Engineer: The target is Selenoprotein F from Rhabditida: MTSAAFQLFTVLLIFFQIPQPVLCGNKSLSQCRDAGFNSETLQCSSCNELPQFHLDQLVDDCNACCTPDESENQHEKYPLAHIEICECNLARFPQVQAFVKSDMVNQWGSHVKVRHVRGTLPTIKLKDVYGETQQTMNIEKWDTDTITEFLNAWIDY

The starting design is a 67-residue minibinder: SDSEEEEERVKQEFIQAIEDVRETGIYTEADRQRLKIMMIQLGILSGFTGAIDRFARMLREEYLRNQ

This is the structural model for those sequences.
Amino acid sequence: MTSAAFQLFTVLLIFFQIPQPVLCGNKSLSQCRDAGFNSETLQCSSCNELPQFHLDQLVDDCNACCTPDESENQHEKYPLAHIEICECNLARFPQVQAFVKSDMVNQWGSHVKVRHVRGTLPTIKLKDVYGETQQTMNIEKWDTDTITEFLNAWIDY
Amino acid sequence: SDSEEEEERVKQEFIQAIEDVRETGIYTEADRQRLKIMMIQLGILSGFTGAIDRFARMLREEYLRNQ
Repeated sequence: MTSAAFQLFTVLLIFFQIPQPVLCGNKSLSQCRDAGFNSETLQCSSCNELPQFHLDQLVDDCNACCTPDESENQHEKYPLAHIEICECNLARFPQVQAFVKSDMVNQWGSHVKVRHVRGTLPTIKLKDVYGETQQTMNIEKWDTDTITEFLNAWIDY
Repeated sequence: SDSEEEEERVKQEFIQAIEDVRETGIYTEADRQRLKIMMIQLGILSGFTGAIDRFARMLREEYLRNQ
């Protein structure tokens, strides 16, 4: 029983049964977000990267939700992020501590706020214009460069 | 280069993390965040994050179904 050959066959069948998809997505923005894709930032050429990560099963949905490569990067950005920490454990996370205790955290002005939440592990919450949390990220293993790159990519400032 | 070596290491760690879900059915919040960090390190910020999370949850459900 060769599961590798069967899996390859199944993935090909899924691809074959997808009708002539337009390289542009044929799903609404909200349908794609429900499937976990951000159509505004997802370039169609990026869907070709999925097989090298053994994610072949996502390619059809990726192609249904992507934006043609000539488009600008269009991932959804958020107006606000809260970095939630607890002083009770912050010393255990020296990179996060360095970030929130230095001028690095001030690069985004009022769009990034540090919140002290009792008992929390270091966390970023991305919030919409109404202040509602849209994504939550545990950052305890992140270094300062990773935190900076993430906020630069995901904050609308 | 150092950048290519680090990228390859993270790529293999990412692949292994997905396979661990397939093989064990374990997918915690820590695992979810670890995958997100690895995608950021790999430069995969173009809209896959939620889809990979859904895929990992599907692998967990498939594991449970095959118990």

How does it sit?

Analyst: Every structure and binding outcome here is computed rather than measured. The binder's first helix lies against target Q52 through L55. Its third helix forms backbone hydrogen bonds with target loop residues G36 and N38, and sets F48 among target F37, L42, S46 and L50.

Engineer: Binder F14 touches target F53 and L55, binder S46 grazes the region around target T41, and binder R54 hydrogen-bonds to target D34's backbone. Does F14Y with S46V and R54H improve predicted recognition?

Analyst: No, it worsens, and the start remains the running best. No reliable pose emerges to explain why.

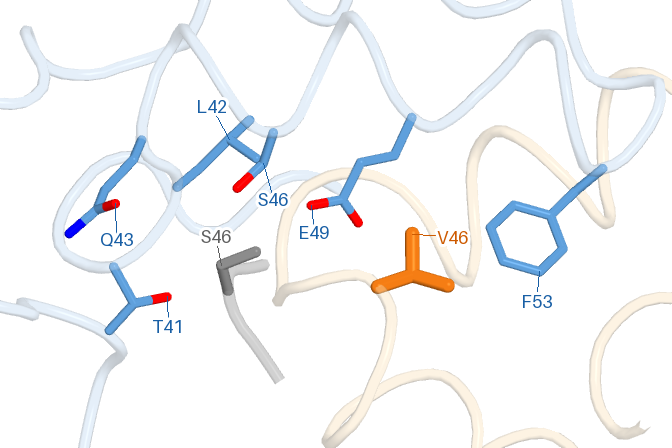
S46V overlaid on the earlier pose near target T41, L42 and Q43, with the old side chain gray, the new orange and target residues blue. Only one of the repeated predictions is pictured each time, with dashes for its possible hydrogen bonds; the description keeps to bonds found in a majority of the models.

Engineer: Binder K11 hydrogen-bonds to target Q52, while Q33 and I37 in helix 2 make no lasting contact. Should K11L, Q33L and I37F together keep, gain or lose binding?

Analyst: They are predicted to lose binding. The placement is uncertain, though leucine's inability to form that bond may contribute.

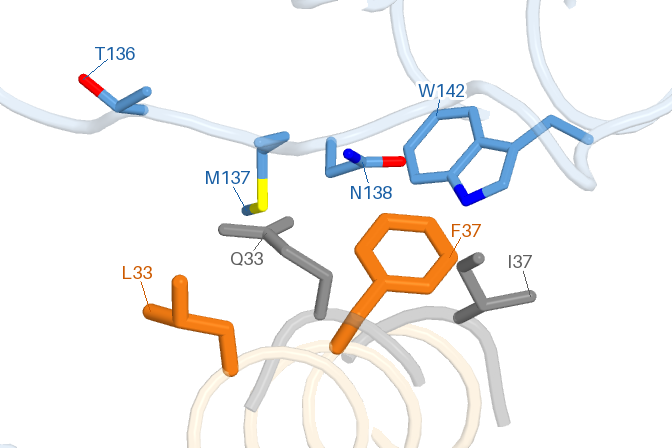
I37F and Q33L overlaid on the earlier pose, with target M137 and W142.

Engineer: Binder G47, in helix 3, bonds backbone to backbone with target N38. True or false: G47Y changes binding very little.

Analyst: False; predicted binding improves, making this the running best. The pose shifts and binder G50 loses its bond to target G36, but the tyrosine rests against target L42 and S46, which may more than compensate.

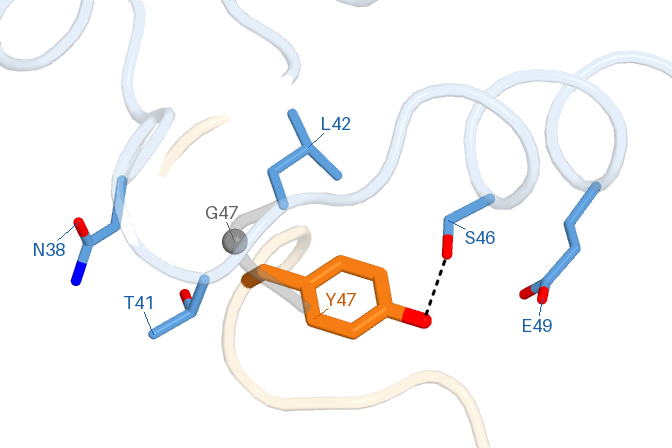
G47Y with target N38, L42 and S46.

Engineer: Binder F48 now also reaches target C62, binder F55 touches target L55, Q57 and L58, and binder D2 has no regular partner. Does D2M with F48L and F55R improve recognition?

Analyst: No, predicted recognition is far worse, with no dependable pose. Removing two aromatic rings may cost packing, but no substitution is isolated.

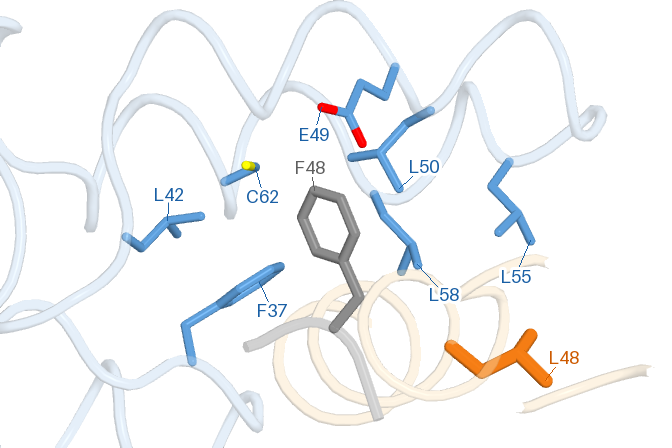
F48L overlaid on the earlier pose, with target F37, L42 and L50.

Engineer: Binder I15 lies against target F53 and H54, and binder R54 against target D34 and A35. What is expected of I15K with R54N?

Analyst: A large predicted loss. The pose is unresolved; charge at a nonpolar contact or asparagine's shorter reach could be responsible.

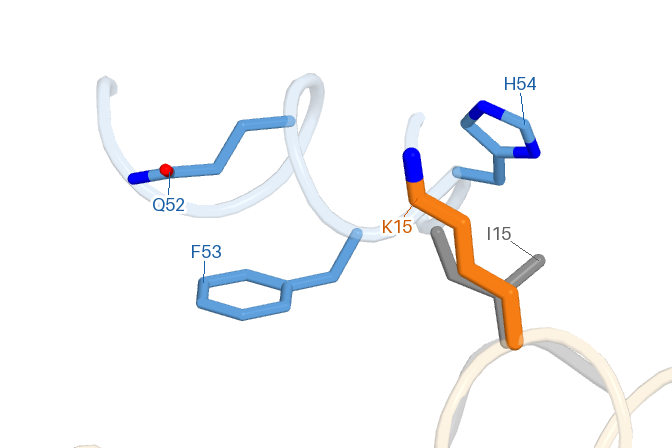
I15K overlaid on the earlier pose, with target F53 and H54.

Engineer: Binder K11 and I15 both touch target F53, and binder F48 fills the pocket beside target L50. True or false: K11R, I15V and F48S together matter little.

Analyst: False; modelled binding deteriorates sharply, without a settled pose. Small, polar serine may leave that hydrophobic pocket unfilled, though the other substitutions could contribute.

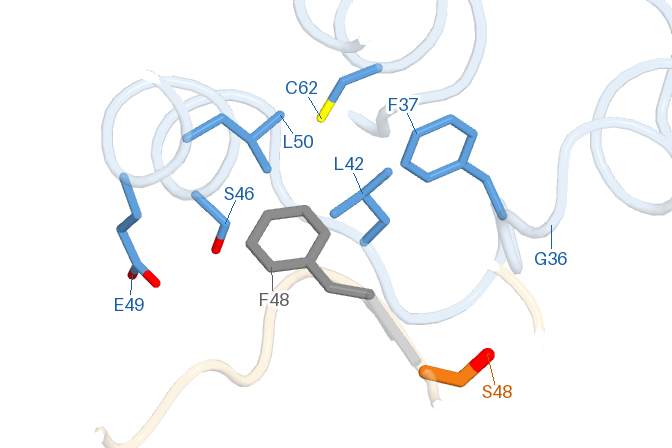
F48S overlaid on the earlier pose, with target F37, L42 and L50.

Engineer: Does I15S alone, at the binder's contact with target F53 and H54, improve recognition?

Analyst: No, predicted recognition is far worse. No reliable pose remains, suggesting that isoleucine's nonpolar bulk helps anchor helix 1.

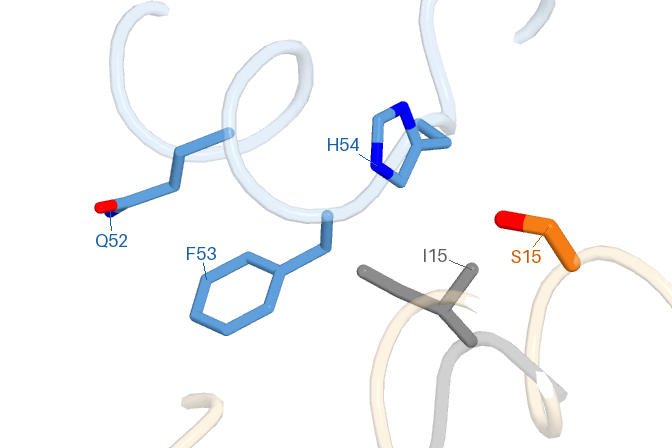
I15S with target Q52, F53 and H54.

Engineer: Binder Y47 and F48 both touch target L42 and S46. Should Y47W with F48Y keep, gain or lose binding?

Analyst: It is expected to lose binding. Tryptophan keeps the old tyrosine's partners. Binder Y48 hydrogen-bonds to target S46's backbone and retains target L50, but gives up packing against F37, L42 and C62. Its hydroxyl may suit the pocket poorly.

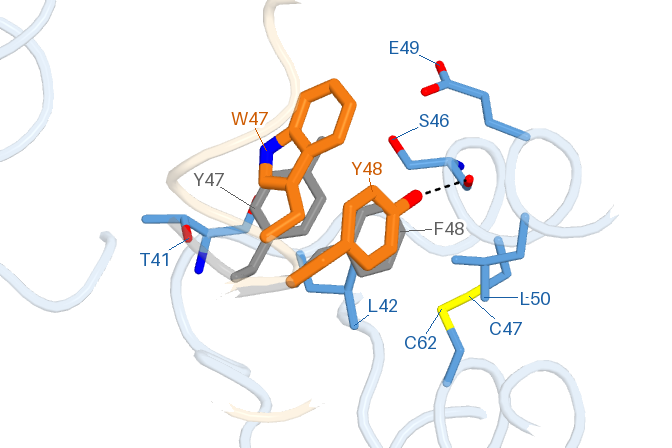
F48Y and Y47W near target L42, S46 and L50, with the old binder overlaid on the new pose.

Engineer: Binder L42 touches target F53, and binder A51 sits against target G36 and F37. True or false: L42F with A51L changes little.

Analyst: False; predicted binding falls steeply. The placement is uncertain, but larger side chains may crowd the interface, particularly where the alanine's backbone bonds to target G36.

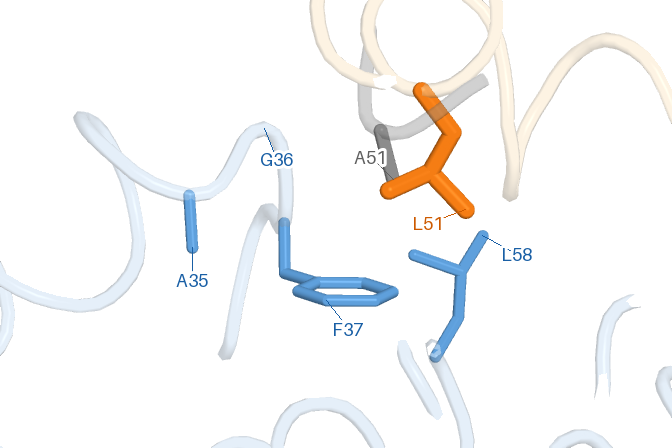
A51L overlaid on the earlier pose, with target G36 and F37.

Engineer: Does F48M, replacing the binder's ring in the pocket, improve recognition?

Analyst: No; predicted recognition is about the same, so it is not carried forward. Methionine retains only target F37 and L50. Binder Y47 trades target S46 for a backbone bond to N38, while binder I44 and L45 gain target E49 and F53, respectively. These adjustments may offset the lost packing.

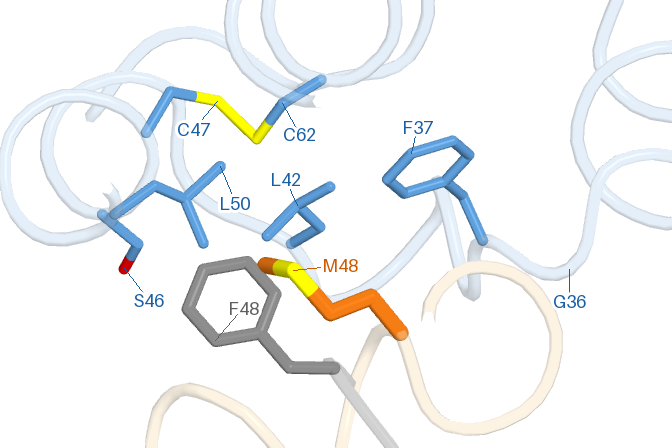
F48M with target F37, L42 and L50.

Engineer: Binder loop residue L45 has no stable contact, binder Y47 touches target L42 and S46, and binder F55 covers target L55, Q57 and L58. What is expected of L45D, Y47G and F55R together?

Analyst: A large predicted gain, and this mutant becomes the running best. Binder D45 takes over the packing against target L42 and S46 and hydrogen-bonds to that serine. The restored glycine bonds to target N38's backbone. Binder R55 touches only target Q57, and binder F14 loses target L55. Aspartate, a good hydrogen-bond acceptor, plausibly helps, but this mutant cannot assign credit.

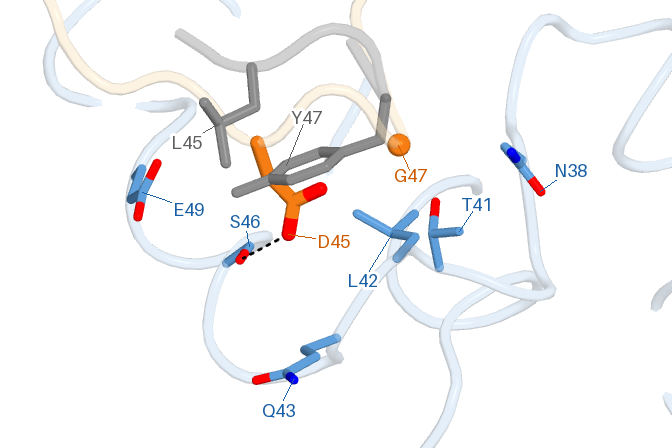
Y47G and L45D with target N38, L42 and S46.

Engineer: Binder K11 and R54 hydrogen-bond to target Q52 and D34, respectively. True or false: K11N with R54Y changes little.

Analyst: False; computed binding deteriorates greatly. Asparagine still touches target F53 and tyrosine only brushes target A35. Both hydrogen bonds vanish, perhaps because they need long, flexible donors.

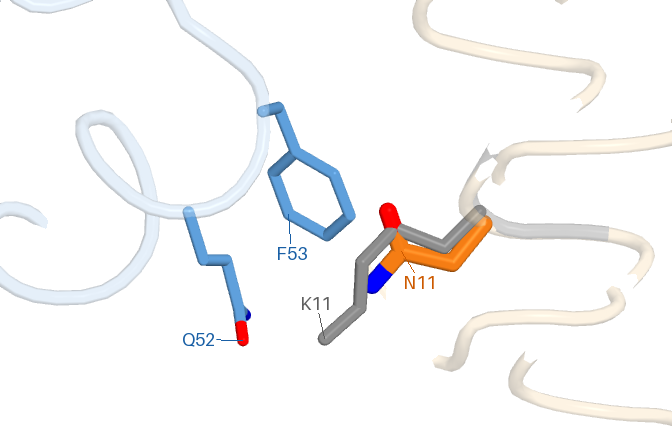
K11N with target Q52 and F53.

Engineer: In helix 3, binder F48 occupies the pocket, while A51 and R54 meet target G36 and A35, respectively. Does F48L with A51H and R54V improve recognition?

Analyst: No, it is predicted to be far worse, with no trustworthy pose. Both mutants that enlarge binder A51 fare badly, which suggests crowding without isolating it.

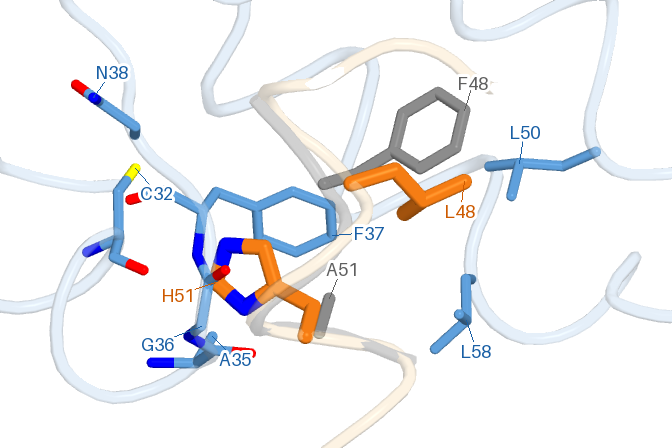
F48L and A51H overlaid on the earlier pose, with target G36, F37 and L50.

Engineer: Binder F14 touches target F53, binder S46 skims target T41, and binder I52 meets target L55. Should F14W, S46E and I52G keep, gain or lose binding?

Analyst: A heavy loss is predicted, and the pose is unresolved. Glycine removes a nonpolar side chain and may loosen helix 3, while tryptophan may be too bulky.

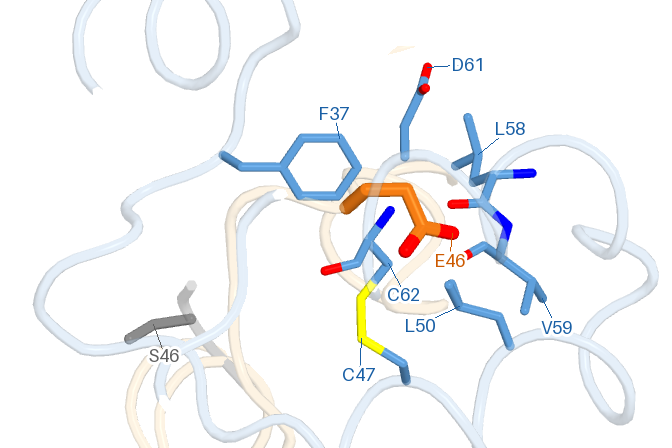
S46E overlaid on the earlier pose, with target F37, L50 and L58.

Engineer: Binder E7 has no lasting contact, and binder F48 touches target F37, L42, S46 and L50. True or false: E7Y with F48L changes little.

Analyst: False; predicted binding improves, and both join the running best. Leucine keeps target F37, L42 and L50, and tyrosine grazes target Q52 and F53. Binder K11 gains packing against target Q52, and binder F14 regains target L55. Leucine apparently fits the pocket, so the earlier F48L losses may reflect the accompanying substitutions or background.

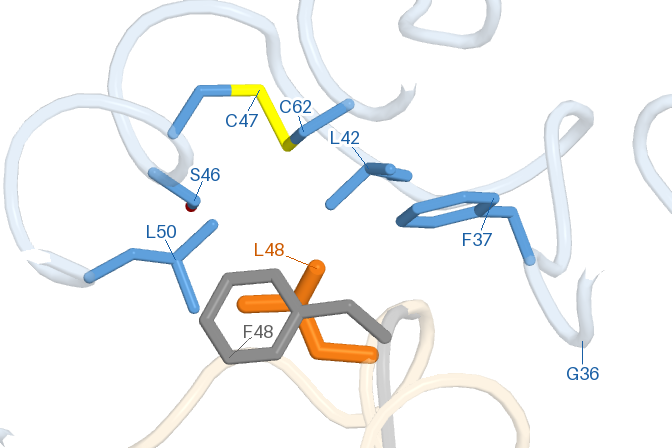
F48L with target F37, L42 and L50.

Engineer: Binder G43 and S46 only brush target E49 and T41, respectively. Does G43K with S46F improve recognition?

Analyst: No; predicted recognition is essentially unaffected, and the running best stands. Neither new side chain holds a contact, which probably explains it.

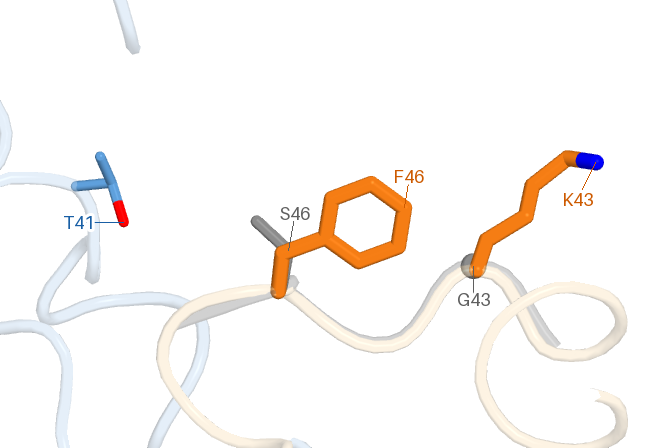
S46F and G43K with target T41.

Engineer: Binder D45 touches target L42 and hydrogen-bonds to target S46 and the backbone of target Q43. Should D45L keep, gain or lose binding?

Analyst: It is predicted to lose a great deal. Leucine merely grazes target T41 and S46, and binder L48 loses target L50. This lone substitution shows that aspartate matters here, probably because its hydrogen bonds position the loop and the neighboring helix.

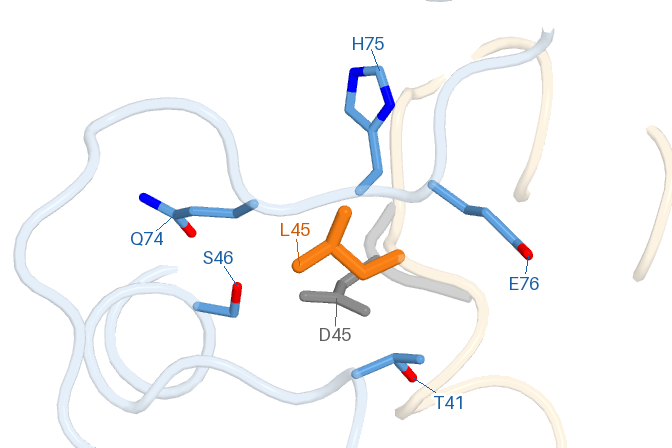
D45L near target T41 and S46, with the old binder overlaid on the new pose.

Engineer: Which design is best overall?

Analyst: The one carrying E7Y, L45D, F48L and F55R, with a confidently modelled interface and far better predicted binding than the start: SDSEEEYERVKQEFIQAIEDVRETGIYTEADRQRLKIMMIQLGIDSGLTGAIDRRARMLREEYLRNQ

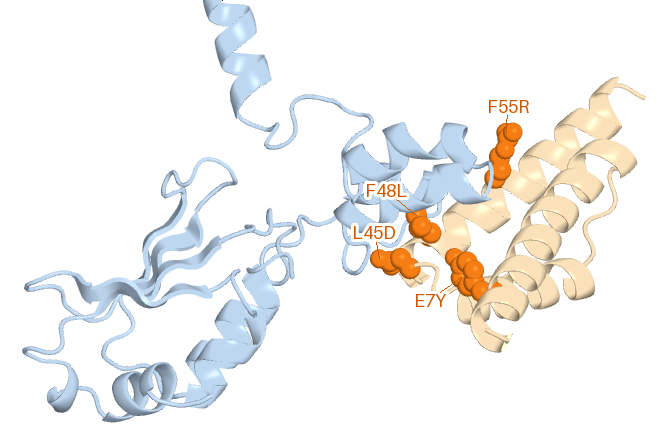
The final complex, with the target pale blue, the binder pale orange and side chains differing from the start as orange spheres.

Engineer: What does this target want from a binder?

Analyst: The predictions favor aspartate at binder position 45, bonding to target Q43 and S46, beside a hydrophobic residue at 48 for target F37, L42 and L50. Leucine serves there, and methionine roughly matches phenylalanine. They also favor nonpolar cover for target F53 and L55, supplied by binder F14, I15, I18, L42, I44 and I52, with the clearest evidence for I15.

Small binder residues G47, G50 and A51 bond to the target loop's backbone. Long side chains at binder 11 and 54 seem worth keeping, although in the final model they pack without hydrogen bonds. Binder positions 43 and 46 tolerate some change. The predictions argue against serine at 15 and leucine at 45 and, less certainly because those substitutions come in combinations, against hydroxyl groups at 48, bulk at 51 and glycine at 52.